# Fitting a Nanobody to a Cupin Domain

A tryptophan on one of the target's β-strands lies at the heart of this site, with nanobody side chains gathered around it. The target is an (S)-ureidoglycine aminohydrolase cupin domain-containing protein from Vigna.

Target sequence: MSNVIEKLGLKIIRNPPEEMLTELGVRQWTRWSCPPKSFHWIYGFKETCYILEGKVKITIKNESVEIVAGDLVVFPKGMSCTWDILVAVDKHFSYA

Starting nanobody: QVQLQESGGGLVQAGGSLRLSCAVSGSISDFNAMDWYRQAPGKQRELVASLIDNEITKYADSVKGRFTITRDNAKNTVYLQMNSLKPEDTAVYYCHAYRADDWDDDDYDEYWGQGTQVTVSS

Here is the predicted structure of the unmutated complex.
């Protein structure tokens, strides 16, 4: 794995190699897009997503982490967070 | 106090359609999200569809393209239109809503309906 970060309960793999994405089947996952806006979200499932475009600030309690294009991110089941989409996001995602 | 009441469940043949309703006793605009969950016997409850901030939709892979979540603010009701139903869609369907406390991003009030049975026969 190229650059693995674990912060605020998130697992973030920055710029995973393409063969990893292929083996996981990421490019076949459901696609989702959203323009800049802020919203609160509670994860009822573990969600794994790959950011194709965009920049999102994820706030959990009073701390934040940014996720950007090229990030593979795992959100654990039960996570409550605020999504602040700074640059319109386009991603693939899959539920566990 | 807020109450959620589901209706519209029943028995349907594979390939058929059903529309579930979730009537809200309070103002539907008070919630950050309105969701549909389902639980099949022996399985964990799973998210089916979400309507976030009255405009952002999100669907489970297994239902995308077949199910549509909508709301009617005048009736304080959220709907789940279920088309092209399959036997694996058989479950109790639950309406769920939450609103976040403005003082604390990890604090929220959540509400569940009683559930409505959907049975899809082959």
């Amino acid at each position: 794995m190229s650059n693995v970060i674990e912060k605020l309960g998130l697992k973030i793999i920055r710029n995973p190699p393409e063969e990893m994405l292929t083996e996981l089947g990421v490019r076949q996952w459901t696609r989702w897009s959203c323009p800049p806006k802020s919203f609160h979200w509670i994860y009822g499932f573990k969600e794994t997503c790959y950011i194709l475009e965009g920049k999102v600030k994820i706030t959990i309690k009073n701390e934040s982490v940014e996720i950007v294009a090229g990030d593979l991110v795992v959100f654990p089941k039960g996570m409550s967070c605020t999504w602040d989409i700074l640059v319109a996001v386009d991603k693939h995602f899959s539920y566990a | 106090q807020v109450q959620l009441q589901e209706s519209g469940g029943g028995l349907v043949q594979a390939g058929g359609s059903l529309r579930l309703s979730c009537a809200v006793s309070g103002s539907i605009s008070d919630f950050n999200a309105m969701d549909w969950y389902r639980q099949a016997p022996g399985k964990q409850r799973e998210l089916v569809a979400s309507l976030i901030d009255n405009e952002i939709t999100k669907y489970a892979d297994s239902v995308k393209g077949r199910f549509t979540i909508t709301r009617d603010n005048a009736k304080n009701t959220v709907y789940l239109q279920m088309n092209s139903l399959k036997p694996e869609d058989t479950a109790v369907y639950y309406c769920h809503a939450y609103r976040a406390d403005d003082w604390d991003d990890d604090d929220y009030d959540e509400y569940w309906g009683q559930g409505t049975q959907v049975t899809v026969s082959s």

All structures and binding changes here are computed predictions, not observations. Numbering is sequential along each chain, with no antibody scheme. Each design mutates the reference, the best design so far, and its mutations carry forward only where stated.

## Tyr98→Lys

The binder's Tyr98, in CDR3, lies against target His40, Trp41 and Ile42 and hydrogen-bonds to their strand's backbone. Can lysine do that job?

Predicted binding is weaker, and no reliable pose emerges. A flexible, charged chain probably covers this strand less well than a ring.

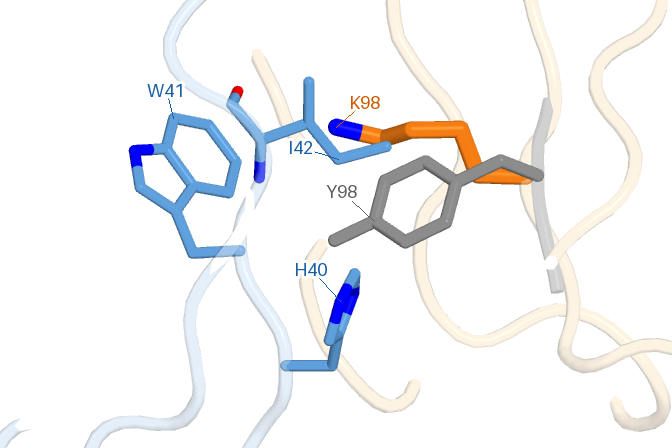
Tyr98→Lys overlaid on the earlier pose, with the old side chain gray, the new orange, and target His40, Trp41 and Ile42 blue. Each close-up shows one of several predicted models, with close polar atoms joined by dashes; the text follows the consensus of the predictions, so the two can differ.

## Ile56→Phe and Tyr98→Ala

In CDR2, Ile56 nestles among target Trp32, Cys34, Lys37 and Phe39. What if it grows to phenylalanine while the strand-covering Tyr98 shrinks to alanine?

The design is a poorer predicted binder, of uncertain placement. Crowding, the missing tyrosine ring or both could be responsible.

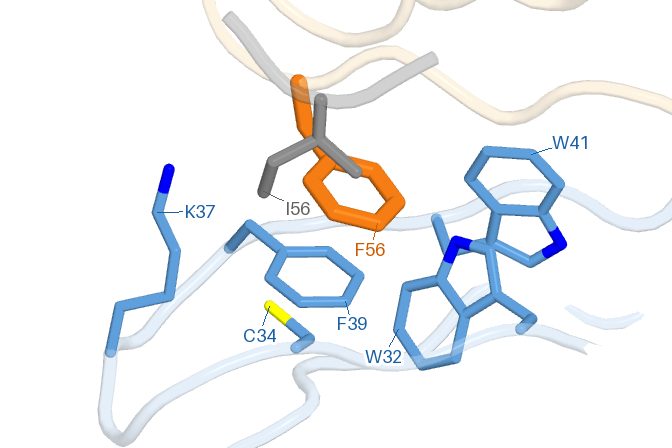
Ile56→Phe among target Trp32, Cys34, Lys37 and Phe39.

## Lys58→Arg

CDR2's Lys58 touches target Trp41 and Phe93 and forms a salt bridge with Glu47, near the like-charged Lys91. How does arginine compare?

Predicted binding is about the same. Arginine keeps both charged neighbors and Phe93, trades Trp41 for Trp32 and hydrogen-bonds to target Tyr95. The binder's Tyr98 loses some strand contacts, perhaps offsetting that addition.

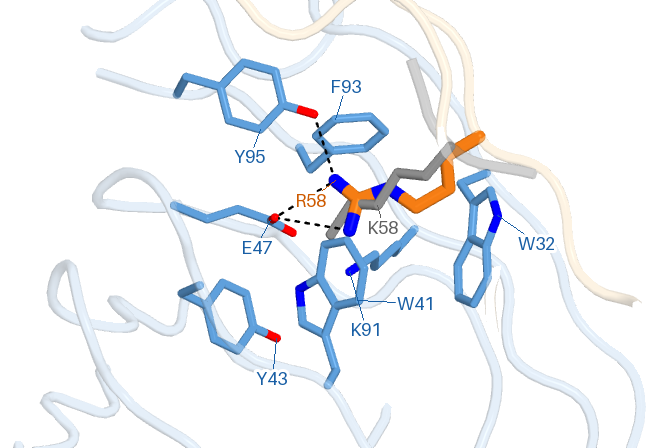
Lys58→Arg near target Trp32, Glu47, Phe93 and Tyr95.

## Glu55→Asp

Glu55 in CDR2 makes a salt bridge with target Lys37. Does shortening it to aspartate matter?

Hardly, for predicted binding. The bridge survives, suggesting that either length serves, although the binder's Tyr98 again sheds some contacts.

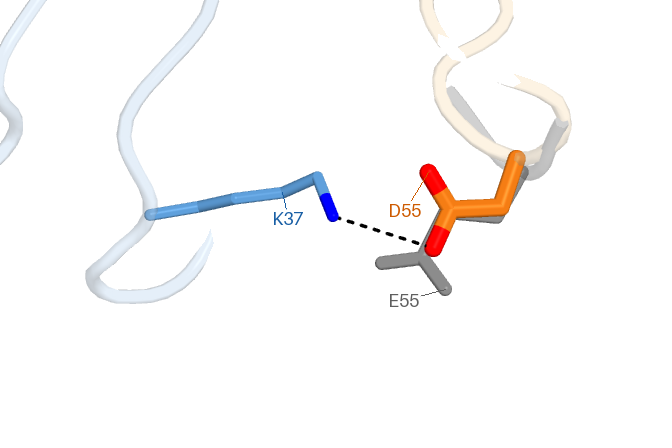
Glu55→Asp beside target Lys37.

## Tyr98→Trp

What happens when tryptophan takes Tyr98's place against target His40, Trp41 and Ile42?

Predicted binding holds roughly level. Given the lysine result, an aromatic ring may be what counts, but the pose is too uncertain to confirm this.

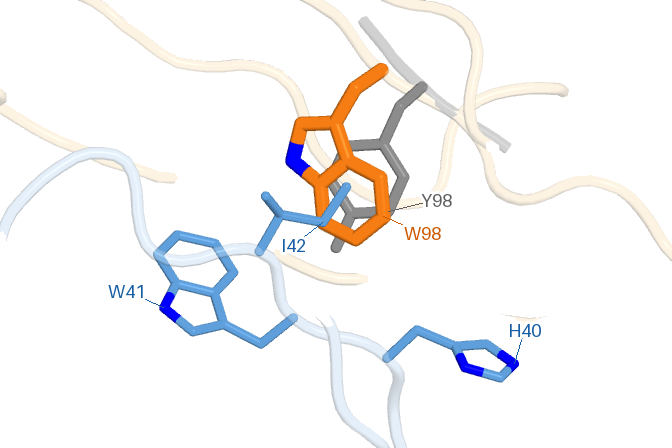
Tyr98→Trp with target His40, Trp41 and Ile42.

## Ala100→Pro

Ala100 in CDR3 rests on target His40. What does a rigid proline do here?

It leaves predicted binding essentially unchanged. Proline has no steady target contact, and the binder's Ile56 and Lys64 lose contacts with target Trp32 and Arg31, respectively. Touching His40 from this position seems dispensable.

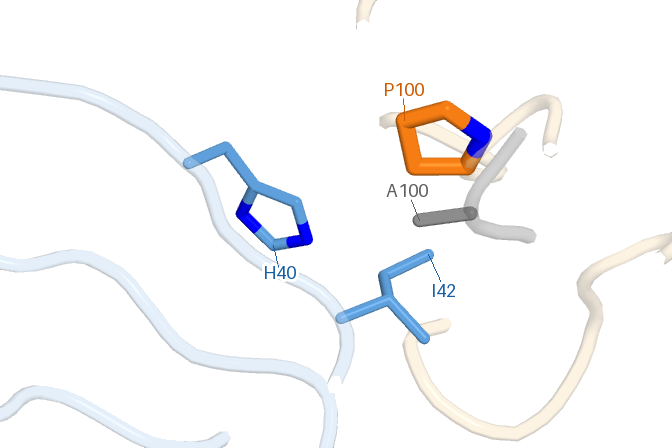
Ala100→Pro near target His40 and Ile42, with the old binder overlaid on the new pose.

## Ser50→Asn and Ile52→Leu

Both CDR2 residues touch target Trp41, and Ile52 also meets Phe39. How do asparagine at 50 and leucine at 52 suit those rings?

Predicted binding weakens, leaving no dependable pose. Extra polar bulk or shifted branching may spoil the fit, but the two cannot be separated.

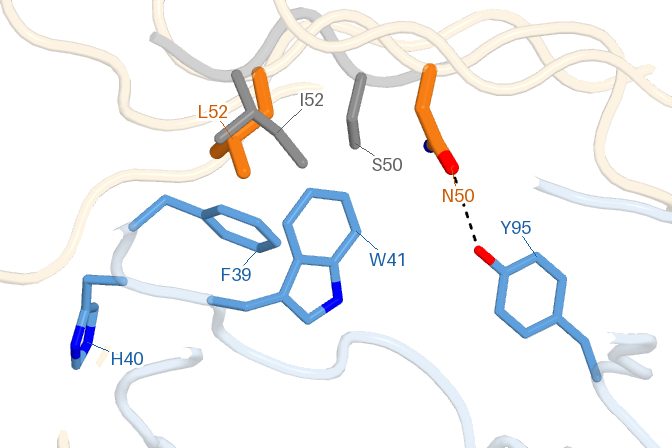
Ser50→Asn and Ile52→Leu near target Phe39 and Trp41.

## Asp106→Asn and Tyr108→Ser

In CDR3, Asp106 touches target Lys61, while Tyr108 covers target Ile42. What follows from a neutral asparagine at 106 and a small serine at 108?

Together they make a poorer predicted binder, with unresolved contacts. Uncovering the hydrophobic Ile42 is a plausible cost, though either mutation could contribute.

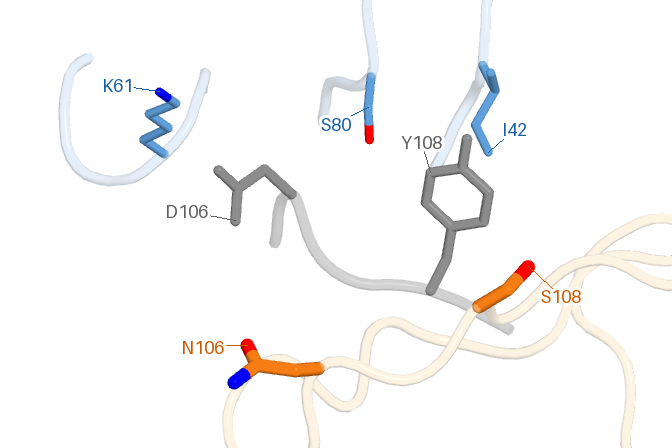
Asp106→Asn and Tyr108→Ser overlaid on the earlier pose, near target Ile42, Lys61 and Ser80.

## Lys58→Asn

Lys58 reaches target Trp41, Phe93 and Glu47. Will a short, neutral asparagine serve?

Predicted binding is weaker, and the binder cannot be placed reliably. Asparagine probably offers too little surface to the rings, besides lacking the charge to pair with Glu47.

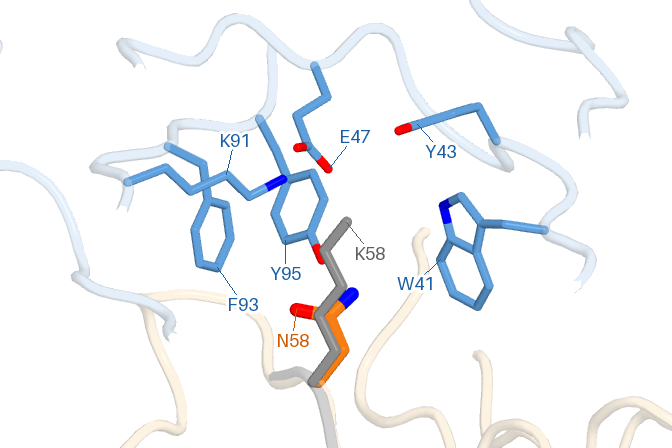
Lys58→Asn overlaid on the earlier pose, near target Trp41, Glu47 and Phe93.

## Asp106→Gln

Suppose Asp106, lying against target Lys61, becomes a longer, uncharged glutamine. Which way does the prediction go?

Predicted binding is stronger, and this design becomes the reference. Gln106 still touches Lys61, and the binder's Tyr98 gains a hydrogen bond to target His40. Glutamine may let CDR3 settle more favorably along the strand.

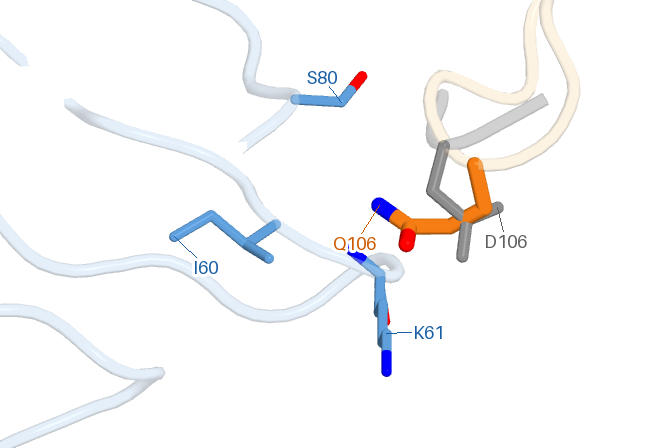
Asp106→Gln near target Ile60, Lys61 and Ser80.

## Ala100→Gly

Ala100 offers target His40 just a methyl group. What if glycine removes it?

The result is a poorer predicted binder with no clear pose. Since proline is tolerated without that contact, added loop flexibility is the likelier cause.

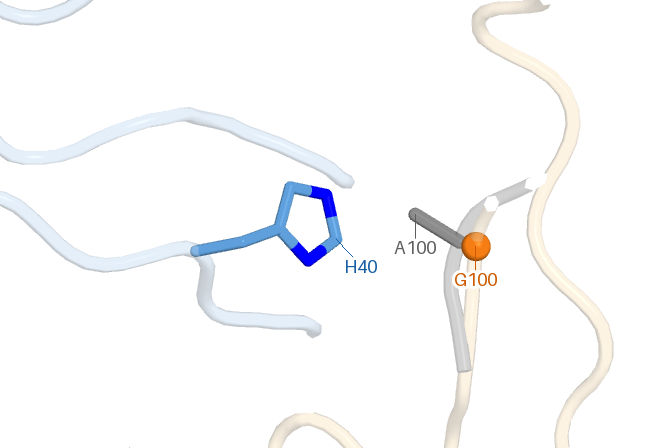
Ala100→Gly beside target His40.

## Asp53→Asn

In the current reference, CDR2's Asp53 leans on target Lys37 and forms a salt bridge with it. Is the similarly shaped asparagine interchangeable with it?

Predicted binding comes out weaker. The new contacts are uncertain, but losing the attraction to Lys37 is a reasonable explanation.

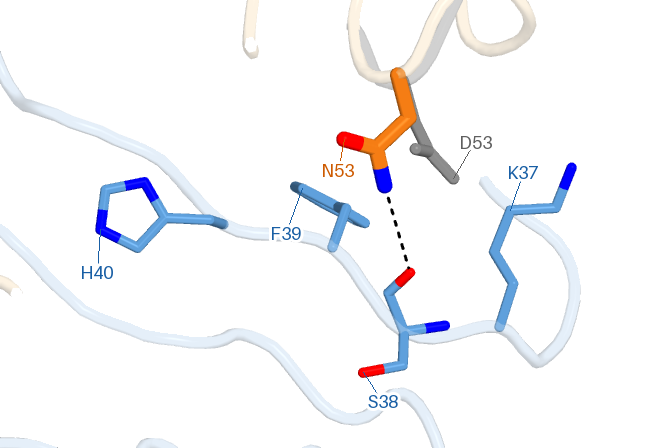
Asp53→Asn near target Lys37, Ser38 and Phe39.

## Ile56→Val

How does Ile56's niche among target Trp32, Cys34, Lys37 and Phe39 take to valine, one carbon smaller?

This design is a poorer predicted binder, and its pose is doubtful. Valine may underfill a hollow that isoleucine fits closely.

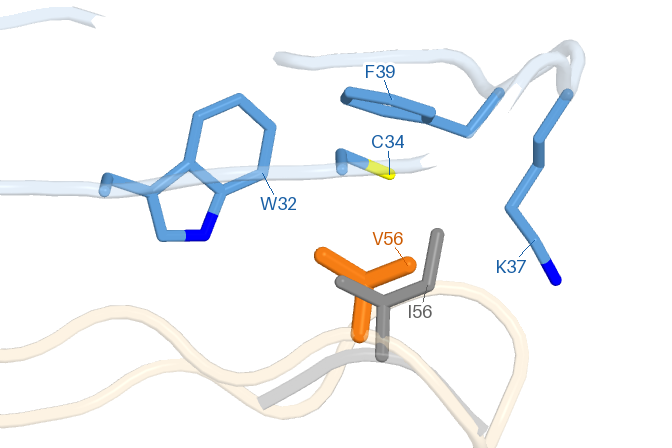
Ile56→Val among target Trp32, Cys34, Lys37 and Phe39.

## Asn54→Leu and Lys58→His

CDR2's Asn54 has no lasting target contact, while Lys58 now touches target Trp32 and Phe93 and pairs with Glu47. What do leucine at 54 and histidine at 58 bring?

Little changes in predicted binding. Leu54 stays unengaged, while His58 meets target Trp32, Phe93 and Tyr95, hydrogen-bonding to the last. Those contacts, and less repulsion from target Lys91, may compensate for the lost salt bridge.

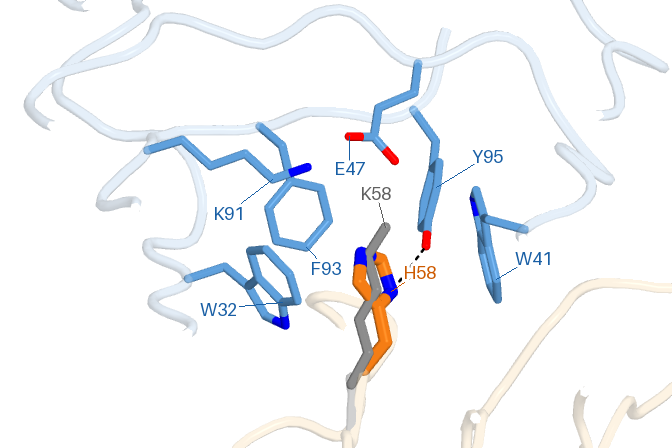
Lys58→His near target Trp32, Phe93 and Tyr95.

## Lys58→Arg and Trp103→Asp

Trp103 in CDR3 makes no consistent target contact. What if it becomes aspartate while Lys58, beside target Trp32, Phe93 and Glu47, becomes arginine?

Predicted binding is far stronger, and both mutations enter the reference. Arg58 keeps those partners and hydrogen-bonds to target Tyr95, while Asp103 finds no steady partner. The binder's Gln106 gains a hydrogen bond to target Ser80, and its Asp53 lets go of target Lys37.

Arginine alone makes little difference in the starting design, which points to Asp103 or the combination. Replacing an unengaged hydrophobic ring might change how CDR3 sits, but the contacts do not explain so large a gain.

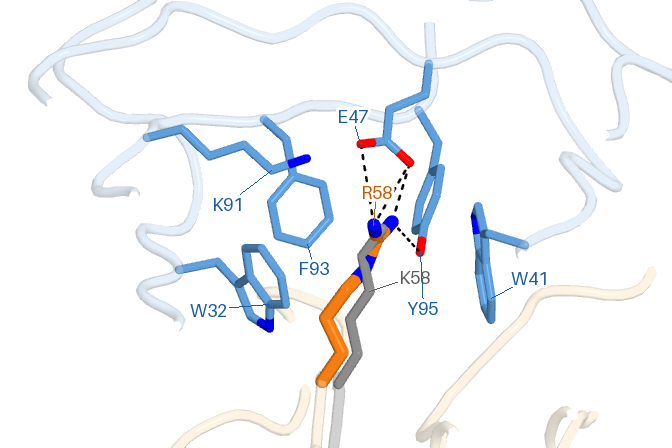
Lys58→Arg with target Trp32, Glu47, Phe93 and Tyr95.

## Ser50→Ile

Ser50 sits against target Trp41. How does a hydrophobic isoleucine fare beside that ring?

It gives weaker predicted binding. Ile50 touches Trp41, but the binder's Leu47 no longer does, and hydrogen bonds from Asp61 to target Thr30 and from Gln106 to target Ser80 disappear. Bulk here probably nudges the binder out of position.

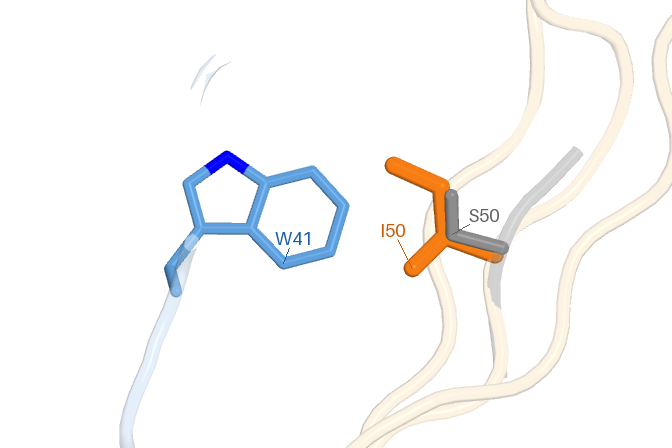
Ser50→Ile against target Trp41.

## Gln106→Asp and Tyr108→Trp

Gln106 now touches target Lys61 and hydrogen-bonds to Ser80, while Tyr108 rests on target Ile42. What comes of restoring aspartate at 106 and placing tryptophan at 108?

The design is a far poorer predicted binder, without a trustworthy pose. The reversal plausibly forfeits glutamine's bonds to Ser80, and the larger ring may add a cost of its own.

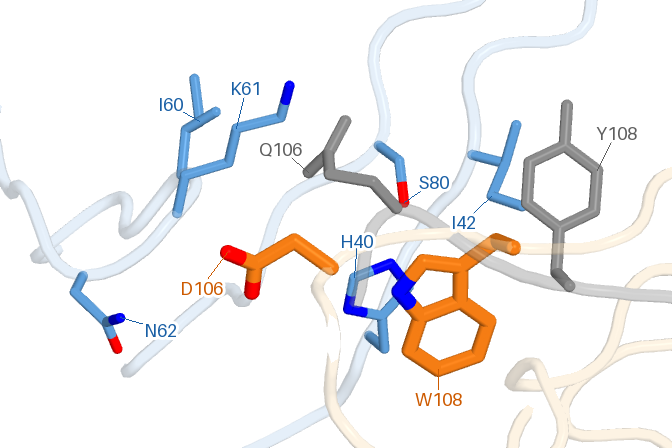
Gln106→Asp and Tyr108→Trp near target Ile42, Lys61 and Ser80.

## Thr57→Ser and Tyr59→Gln

In CDR2, Thr57 hydrogen-bonds through its backbone to target Trp32, and Tyr59 only grazes target Thr30 and Phe93. Do serine at 57 and glutamine at 59 make a difference?

Predicted binding is far weaker. Both positions keep their contacts, yet the binder's Lys64 and Gln106 lose hydrogen bonds to target Arg31 and Ser80, respectively. The original side chains may support the binder's own shape, though the contacts leave this open.

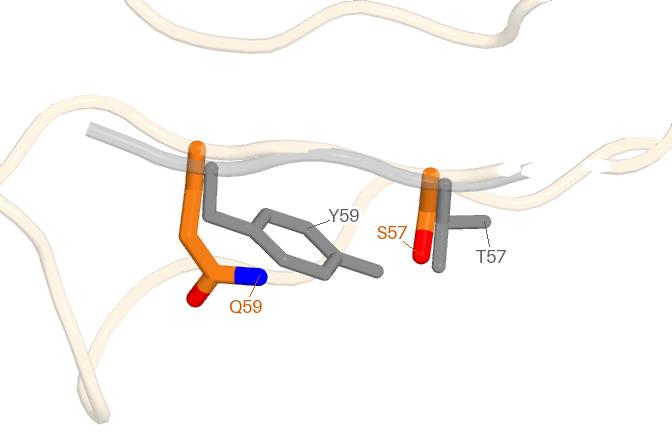
Thr57→Ser and Tyr59→Gln, with no target residue near enough to draw.

## What does this target want?

The best design overall carries Lys58→Arg, Trp103→Asp and Asp106→Gln. It is a far better predicted binder than the start, with moderate confidence in its modelled interface.

Final sequence: QVQLQESGGGLVQAGGSLRLSCAVSGSISDFNAMDWYRQAPGKQRELVASLIDNEITRYADSVKGRFTITRDNAKNTVYLQMNSLKPEDTAVYYCHAYRADDDDDQDYDEYWGQGTQVTVSS

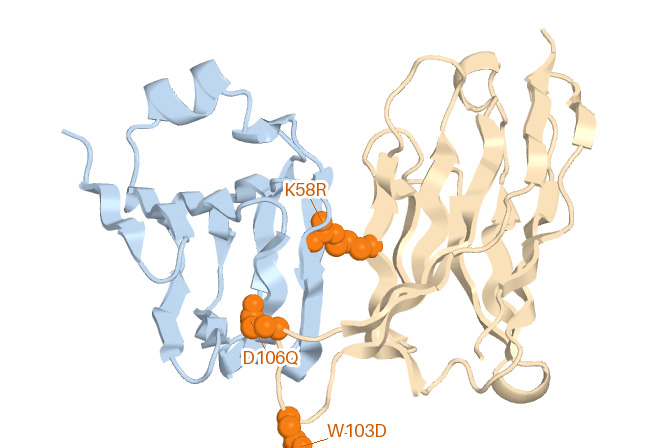
The final complex, with the target pale blue, the binder pale orange and the mutated side chains as orange spheres.

In CDR2, the predictions favor a close fit to the target's aromatic residues: a small side chain at 50, with isoleucine retained at 52 and 56. They favor acids at 53 and 55, near target Lys37, and a long or ring-shaped polar residue at 58 that reaches target Phe93.

In CDR3, they favor an aromatic at 98 along the Trp41 strand and glutamine at 106 near target Ser80. Aspartate at 103 and tyrosine at 108 also look preferable, though that evidence comes from paired mutations.

They disfavor bulk at 50, valine at 56, asparagine at 53 or 58, lysine at 98 and glycine at 100. They also argue for keeping Thr57 and Tyr59, however little those side chains appear to touch the target.